Target: C-type lectin domain-containing protein, from the PVC group of bacteria (possibly one domain of it): MGRMLTRMIHTPPPLLVIAALLNISCAAGPATRPTTAQMARPADAVLFNGHYYKVFADEAVSWHEAKRRCEAMGGYLACIESAEEQKFIAKLIKGRYLFLGATDEKKEGEWRWVNGAAFKFTAWYEDQPNNYGGEEHYLATYDGGLWVDVAVEGEDFWMPTGFLCEWDK
Starting binder, a 68-residue minibinder: DQEEKNNKGLLLKGEIMFKTALQLGKTAEEIDDLYQKFLKRAEADPSVDSEEVKEKGKELYKKYIAKL

The two are predicted to dock like this:
């Protein structure tokens, strides 16, 4: 019986996923990642236009840790590719200061979405990006859901209080 | 000019800090500590007009502390 998952349900899920679910198909090729039952999308993620979204604001973490956490659940830091998506996100985030899925860390001023989409649509807050505070910047939302750039400065100045994840399914 | 853009950039970060600290339920003492960090940053940053940024930052602090 597949009841082993039931008994292990009270152990940490991330490591259990590795051990219990590898039976299905852990073959590495072709290099597509699984989009099957191993996805850990939260049940309360909000559906919009075929994609799911959830705000995580329980703990402030670095942009890279936020990216890692979204990916661990089978998603990614949210990539906003249209005015329609921006309008939805602006309502969802309720004015919170949250990381999104873009950075110019590879080359200052050259923004890239983590999902590989072209960085064409923008919704910068007035006078943004200002590149204040460093050379490597990360995308965050602010008032009205408009975008600001955030430098990596450790803890010597104010950082986003959470992040937004997106799922394709 | 670039100095004016830098002033606005630092003041925007200060406003984000005060506004989101209120959203998180920070106390007046905690917000004052954050304000002191803002002043220290404004004084240390050669790319801004520190006196203008500190003056405008004080107005932001007053605006947000009044909401407690």
């Amino acid at each position: 019986m597949g009841r082993m998952l039931t008994r292990m349900i009270h152990t940490p899920p991330p490591l259990l996923v590795i051990a219990a679910l590898l039976n299905i198909s852990c073959a590495a090729g072709p290099a597509t990642r699984p989009t099957t039952a191993q996805m850990a999308r939260p049940a309360d993620a909000v559906l919009f236009n075929g994609h799911y979204y959830k705000v995580f604001a329980d703990e402030a973490v670095s942009w890279h840790e936020a990216k890692r956490r979204c990916e661990a659940m089978g998603g990614y830091l949210a990539c906003i590719e249209s005015a329609e998506e921006q309008k939805f996100i602006a309502k969802l985030i309720k004015g919170r200061y949250l990381f999104l899925g873009a950075t110019d860390e590879k080359k200052e001023g050259e923004w890239r979405w983590v999902n590989g989409a072209a960085f064409k649509f923008t919704a910068w807050y007035e006078d943004q990006p200002n590149n204040y505070g460093g050379e490597e910047h990360y995308l965050a939302t602010y008032d009205g859901g408009l975008w600001v750039d955030v430098a990596v400065e450790g803890e010597d100045f104010w950082m986003p209080t959470g992040f937004l994840c997106e799922w394709d399914k | 000019d670039q100095e004016e853009k830098n002033n606005k950039g630092l003041l925007l970060k200060g406003e984000i800090m005060f506004k989101t600290a209120l959203q998180l339920g920070k106390t007046a003492e905690e917000i004052d500590d954050l304000y002191q960090k803002f002043l220290k940053r404004a004084e240390a940053d050669p790319s801004v007009d520190s006196e203008e940024v500190k003056e405008k930052g004080k107005e932001l602090y007053k605006k947000y502390i009044a909401k407690l």

The structures and the binding outcomes described here were all computed; none was measured in an experiment.

## L12V/F38L

This variant shortened Leu12 on the binder's first helix, which lay against the target's Tyr125, Gln128 and Tyr142, and replaced Phe38 on helix 2, which held no steady target contact. Predicted affinity was far lower, and the incumbent stayed. The variant's pose was too uncertain to read new contacts. Valine's smaller side chain may have filled the Leu12 site less well.

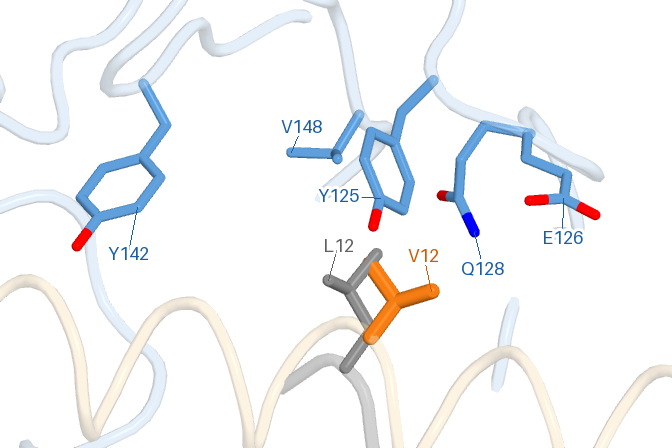
L12V beside the target's Tyr125, Glu126, Gln128, Tyr142 and Val148, with the old side chain gray, the new one orange and the target's residues blue. The close-ups each come from a single predicted structure, whose polar contacts are dashed; a bond that most other predictions lack is treated as absent in the text.

## I16L/A21Q

Both edits fell on helix 1. Ile16 sat against the target's Tyr97 and Tyr142, and Ala21 against its Trp158. The pair was predicted to diminish binding sharply, so neither edit was kept. Leu16 held both tyrosines, but Gln21 made only slight contact with Phe157 and Thr161, and the binder's Lys19 came away from Tyr142. A likely factor is the polar glutamine replacing a small nonpolar residue beside Trp158.

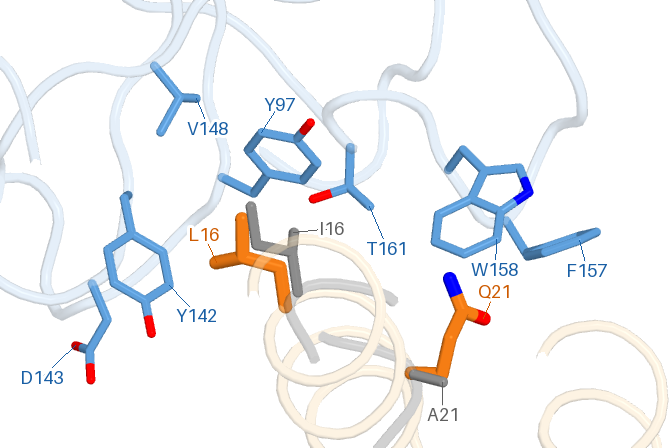
I16L and A21Q near the target's Tyr97, Tyr142, Asp143, Val148, Phe157, Trp158 and Thr161.

## I16N/D45F

Ile16, in contact with the target's Tyr97 and Tyr142, became asparagine. Asp45, in a binder loop, had hydrogen-bonded to the target's Tyr132 and became phenylalanine. Predicted affinity fell steeply, and the incumbent was unchanged. No reliable pose emerged, so the new contacts are unknown. Both swaps ran against their surroundings: a polar group went in between two aromatic rings, and phenylalanine's side chain cannot replace the lost hydrogen bond.

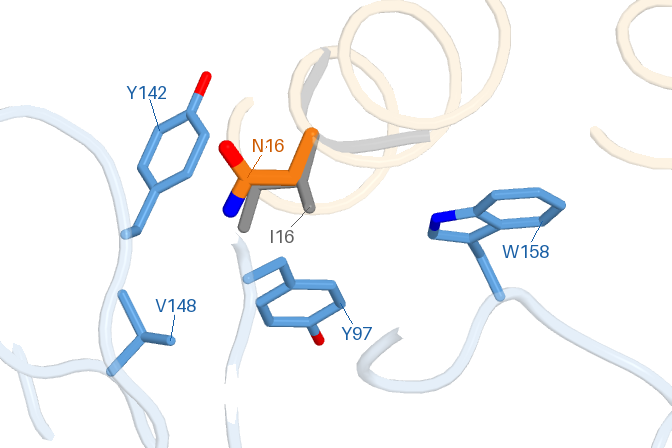
I16N, laid onto the earlier design's pose, near the target's Tyr97, Tyr142, Val148 and Trp158.

## L12V/I16V

Here two neighboring hydrophobic residues on helix 1 were trimmed together: Leu12, against the target's Tyr125, Gln128 and Tyr142, and Ile16, against Tyr97 and Tyr142. The variant was predicted to bind far more weakly, and the incumbent held. Its pose, too, was not trustworthy. Each edit removed nonpolar bulk facing Tyr142, which may have loosened the same patch twice.

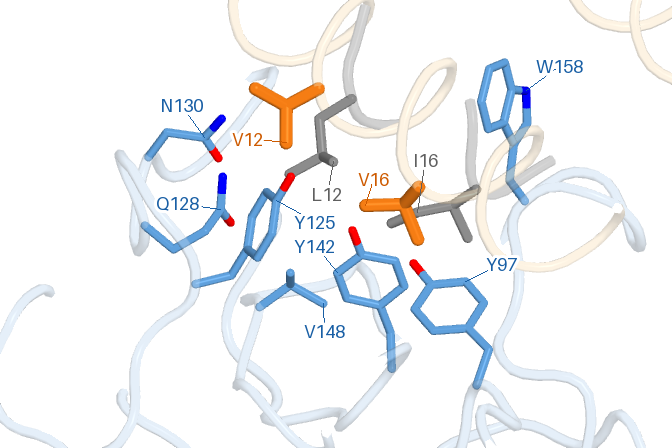
L12V and I16V near the target's Tyr97, Tyr125, Gln128, Asn130, Tyr142, Val148 and Trp158.

## L10I/Q23Y

Leu10 rested on the target's Tyr132, while Gln23, further along helix 1, made slight contact with Gly95 and Arg96. With isoleucine and tyrosine in their places, predicted affinity was lower, and the edits were dropped. Ile10 still met Tyr132, Tyr23 lay against Arg96, and the binder's Lys13 formed a salt bridge with the target's Glu136. These contacts do not explain the loss.

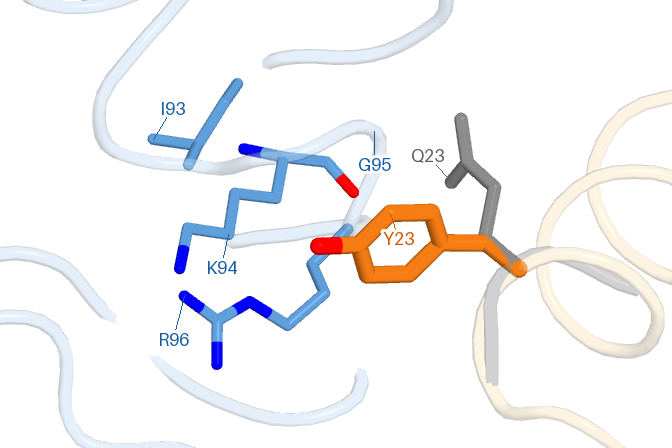
Q23Y near the target's Ile93, Lys94, Gly95 and Arg96, with the old binder laid onto the new pose.

## N6I/K26V

Asn6, near the start of helix 1, grazed the target's Tyr132; Lys26, in a loop, touched nothing steadily. Both became branched nonpolar residues. The change was predicted to diminish binding, and the incumbent remained. Yet Ile6 settled against Tyr132, and the binder's Lys5 gained contacts with Asp127 and Asn130 and a hydrogen bond to the backbone of Pro129. The added contacts leave the result unexplained.

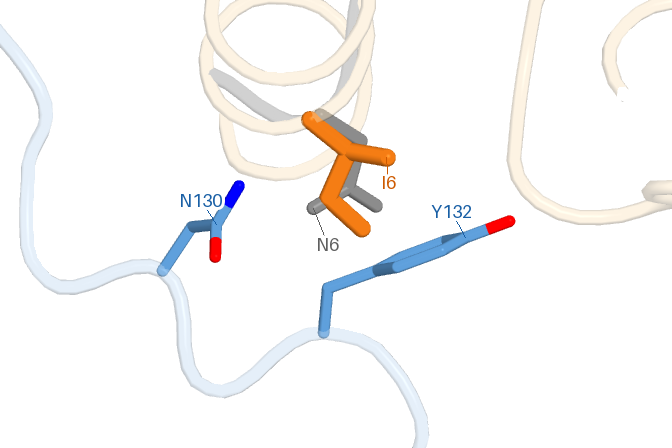
N6I near the target's Asn130 and Tyr132, with the old binder laid onto the new pose.

## L10N/M17Y

Leu10 covered the target's Tyr132, and Met17, also on helix 1, lay on Trp158. Asparagine and tyrosine replaced them. Predicted affinity fell by a large margin, leaving the incumbent in place. Tyr17 reached Tyr132 and Trp158 and hydrogen-bonded to Glu136, but the whole pose shifted, and the salt bridges from the binder's Lys8 to Asp127 and from Lys19 to Asp143 were lost. Those lost charge pairs may have outweighed the gains.

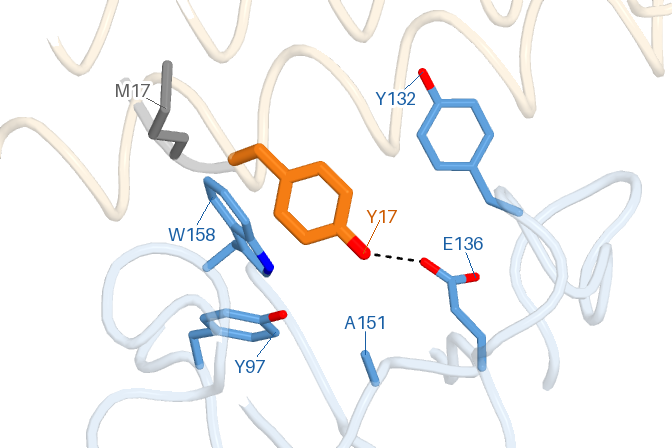
M17Y near the target's Tyr97, Tyr132, Glu136, Ala151 and Trp158.

## G9A/E15Q

Gly9 made light contact with the target's Asn130, and Glu15 with its Tyr142; both are on helix 1. Alanine and glutamine took their places. This variant was predicted to boost binding and became the incumbent, carrying both edits forward. Ala9 met Asn130 and Tyr132, Gln15 hydrogen-bonded to Tyr142, and the binder's Leu34 reached Phe157. Alanine's extra methyl group plausibly helped, though the two edits were not separated.

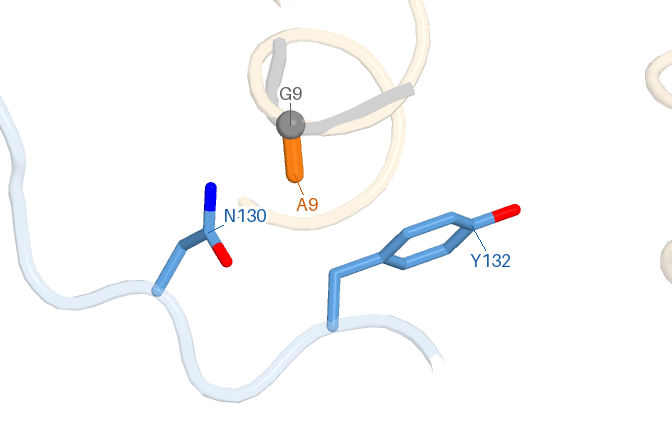
G9A near the target's Asn130 and Tyr132.

## K19Y/D32Y

Lys19 lay along the target's Tyr142 and formed a salt bridge with Asp143. Asp32, on helix 2, had no steady contact. Both became tyrosine. Predicted affinity rose, and both edits were kept. Tyr19 gave up the salt bridge but stayed against Tyr142 and Asp143 and added a hydrogen bond to the backbone of Gly95, while Gln23 gained one to the backbone of Lys94. An aromatic side chain that can also hydrogen-bond seems to suit this spot; Tyr32 still touched nothing steadily.

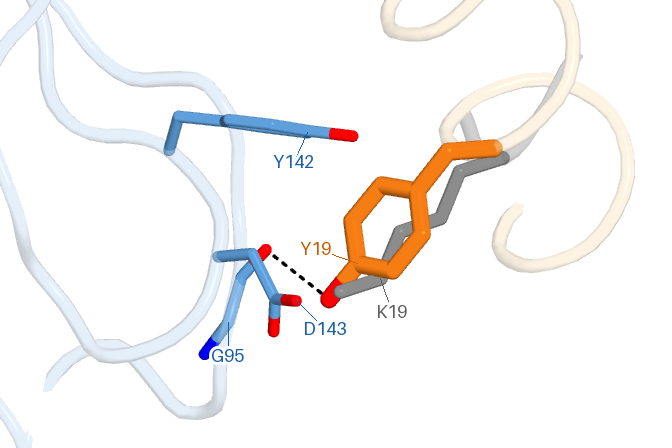
K19Y near the target's Gly95, Tyr142 and Asp143.

## T20R/E52K

In the new incumbent, Thr20 on helix 1 only brushed the target's Tyr97 and Thr161, and Glu52 on helix 3 was free of steady contact. The edits made both residues positively charged. The result was higher predicted affinity, and the variant became the incumbent. Arg20 spread over Tyr97, Phe157 and Thr161 and hydrogen-bonded to the backbone of Asp156 and Met159. The binder's Lys13 also formed a salt bridge with Glu153. Arginine's length and hydrogen-bonding capacity probably contributed, while Lys52 made no steady contact.

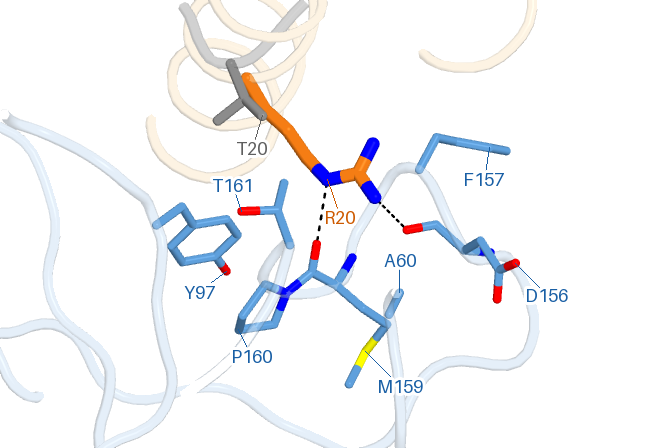
T20R near the target's Ala60, Tyr97, Asp156, Phe157, Met159, Pro160 and Thr161.

## N6H/L12F

Asn6 still made only slight contact with the target's Tyr132, and Leu12 now lay against Tyr125 and Gln128. Histidine and phenylalanine replaced them. Predicted affinity was lower, so the incumbent carried on. Phe12 touched more of the target, adding Tyr142 and Val148, but His6 had no steady contact and Lys13 lost its salt bridge with Glu153. The larger ring may have cost the binder that charge pair.

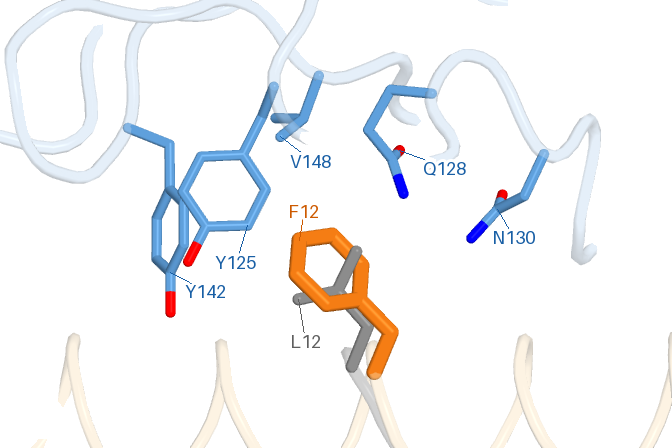
L12F near the target's Tyr125, Gln128, Asn130, Tyr142 and Val148.

## L10V/K37L

Leu10 met the target's Tyr132 from helix 1, and Lys37 met Phe157 from helix 2. In this variant they became valine and leucine. It was predicted to diminish binding greatly, and neither edit was adopted. Both new residues kept their predecessors' contacts. What disappeared were the salt bridges from the binder's Lys13 and Arg41 to Glu153, a likely part of the cost.

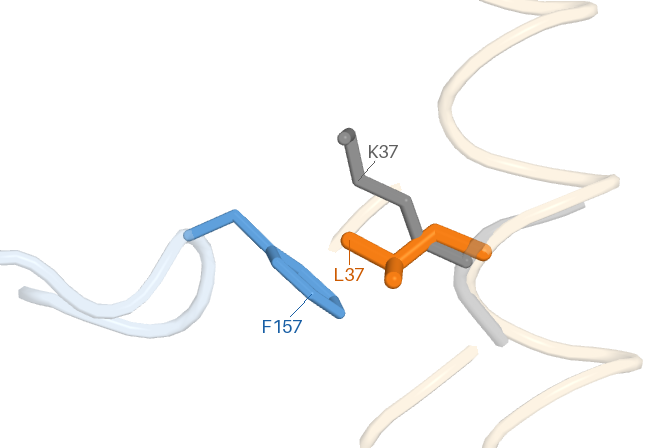
K37L near the target's Phe157.

## R20K/L24Y

Arg20 spanned the target's Tyr97, Phe157 and Thr161 and hydrogen-bonded to the backbone of Asp156 and Met159; Leu24, one turn further along helix 1, lay on Thr161. Lysine and tyrosine were substituted. Predicted affinity fell, and the incumbent was retained. Lys20 kept the backbone hydrogen bonds and added one at Phe157, but lost Tyr97. Tyr24 hydrogen-bonded to Asp58 and Thr161. The contacts give no clear reason for the drop.

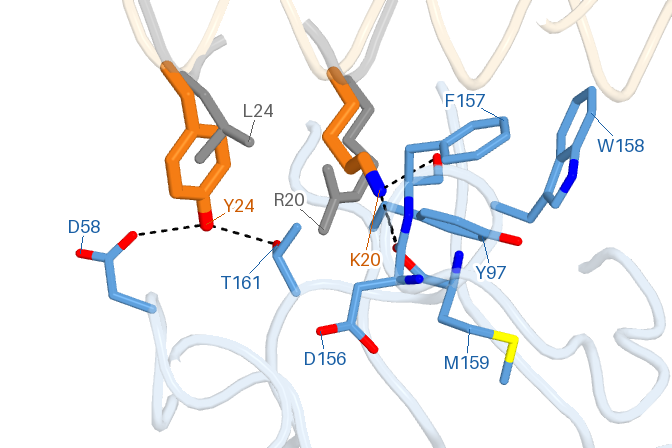
R20K and L24Y near the target's Asp58, Tyr97, Asp156, Phe157, Trp158, Met159 and Thr161.

## Q23L/D33E

Gln23 hydrogen-bonded to the backbone of the target's Gly95. Asp33, on helix 2, had no steady contact, and its change to glutamate preserved the charge. Binding was predicted to be weaker, and the incumbent stood. Leu23 lay against Arg96, and Lys13 lost its contact with Glu153. Leucine's side chain cannot make the hydrogen bond that glutamine did, which may explain part of the loss.

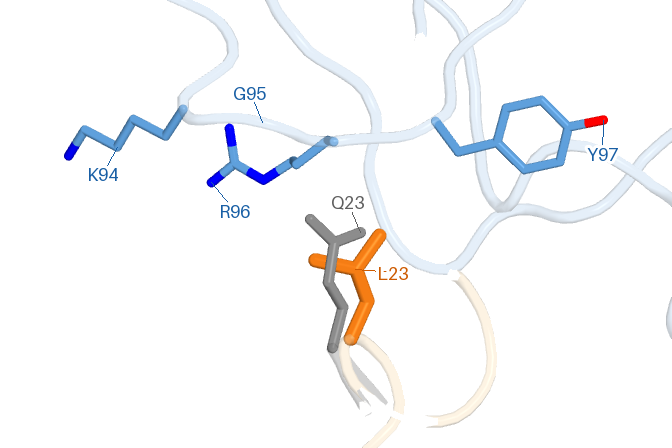
Q23L near the target's Lys94, Gly95, Arg96 and Tyr97.

## R20Q/Q23L

This variant changed Arg20, with its broad contacts and backbone hydrogen bonds to Asp156 and Met159, together with Gln23, which hydrogen-bonded to the backbone of Gly95. Predicted affinity was again lower than the incumbent's, and both edits were set aside. Gln20 turned to the backbone of Gly95 and Tyr97, Leu23 touched Gly95 and Arg96, and Lys13's salt bridge with Glu153 vanished. Glutamine's shorter, uncharged side chain may not replace arginine's reach toward Phe157.

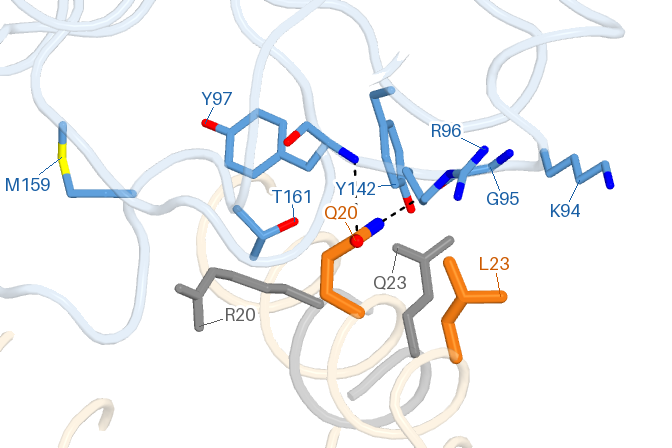
R20Q and Q23L near the target's Lys94, Gly95, Arg96, Tyr97, Tyr142, Met159 and Thr161.

## L12F/L24Y

Two helix 1 leucines became aromatic: Leu12, against the target's Tyr125 and Gln128, and Leu24, against Thr161. Predicted affinity was much lower, and the incumbent did not change. Phe12 again added Tyr142 and Val148, and Tyr24 kept Thr161. However, Ile16 lost Val148, and Lys13 lost its salt bridge with Glu153. The bulkier ring may have displaced these neighbors.

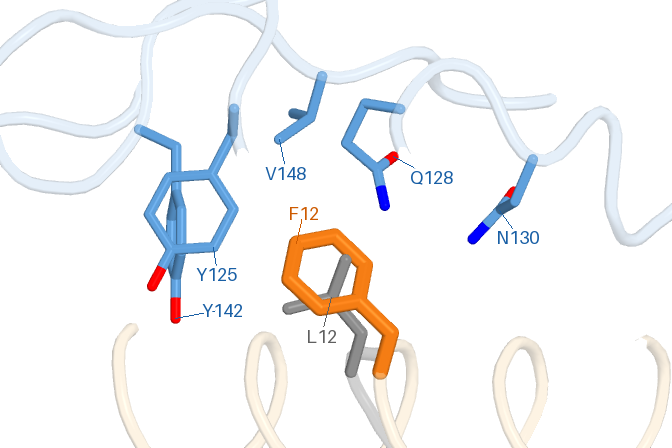
L12F near the target's Tyr125, Gln128, Asn130, Tyr142 and Val148.

## A9G/R41K

Ala9 rested on the target's Asn130 and Tyr132. Arg41, on helix 2, formed a salt bridge with Glu153 and lay on Trp158. Glycine and lysine replaced them. The variant was predicted to diminish binding, so the incumbent kept alanine and arginine. Gly9 made only faint contact, Lys41 paired with Glu155 instead, and Lys13 lost Glu153. Less nonpolar contact at position 9 and weaker engagement of Glu153 may both have mattered.

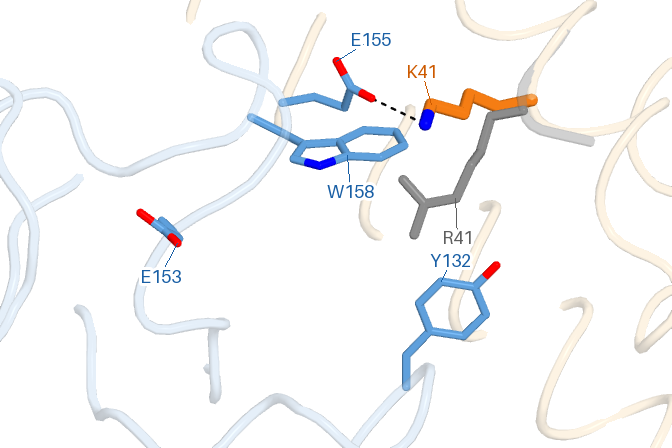
R41K near the target's Tyr132, Glu153, Glu155 and Trp158.

## The final design

The last incumbent combined G9A/E15Q/K19Y/D32Y/T20R/E52K, and its predicted affinity was far higher than the starting design's.

Final binder: DQEEKNNKALLLKGQIMFYRALQLGKTAEEIYDLYQKFLKRAEADPSVDSEKVKEKGKELYKKYIAKL

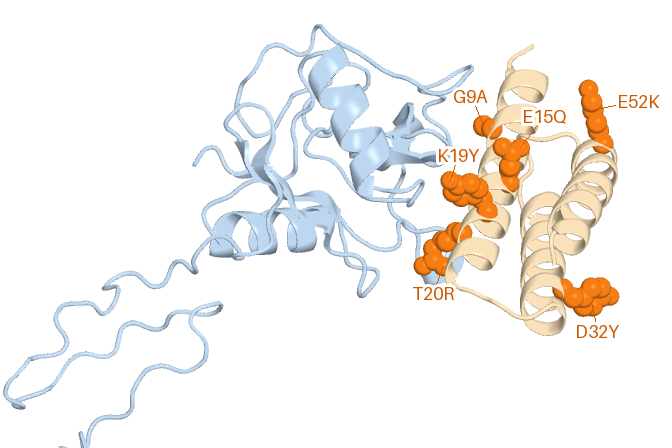
The whole final complex, with the target pale blue, the binder pale orange, and the side chains that differ from the start shown as orange spheres.

## What this target wants from a binder

The predictions favor a first helix with a nonpolar face against the target's aromatic residues: leucine at 10 and 12, isoleucine at 16, methionine at 17 and leucine at 24. Every substitution tried there scored lower, even where contacts were kept or added, though always alongside a second edit. Alanine at 9 was favored over glycine in both directions, also in pairs.

Polar reach matters beside this face. Tyrosine at 19 and glutamine at 23 hydrogen-bond to the backbone of Gly95, and arginine at 20 to that of Asp156 and Met159; lysine and glutamine at 20 both came with losses. Glutamine at 15 serves Tyr142, and Asp45 serves Tyr132.

Positive charge suits Glu153, which Lys13 and Arg41 engage. Most later variants that scored lower also lost Lys13's contact there, so it is worth checking after any nearby edit.

The predictions advise against shortening or adding polarity to the nonpolar face, placing leucine at 23, and assuming that a larger aromatic or a longer list of contacts means tighter binding.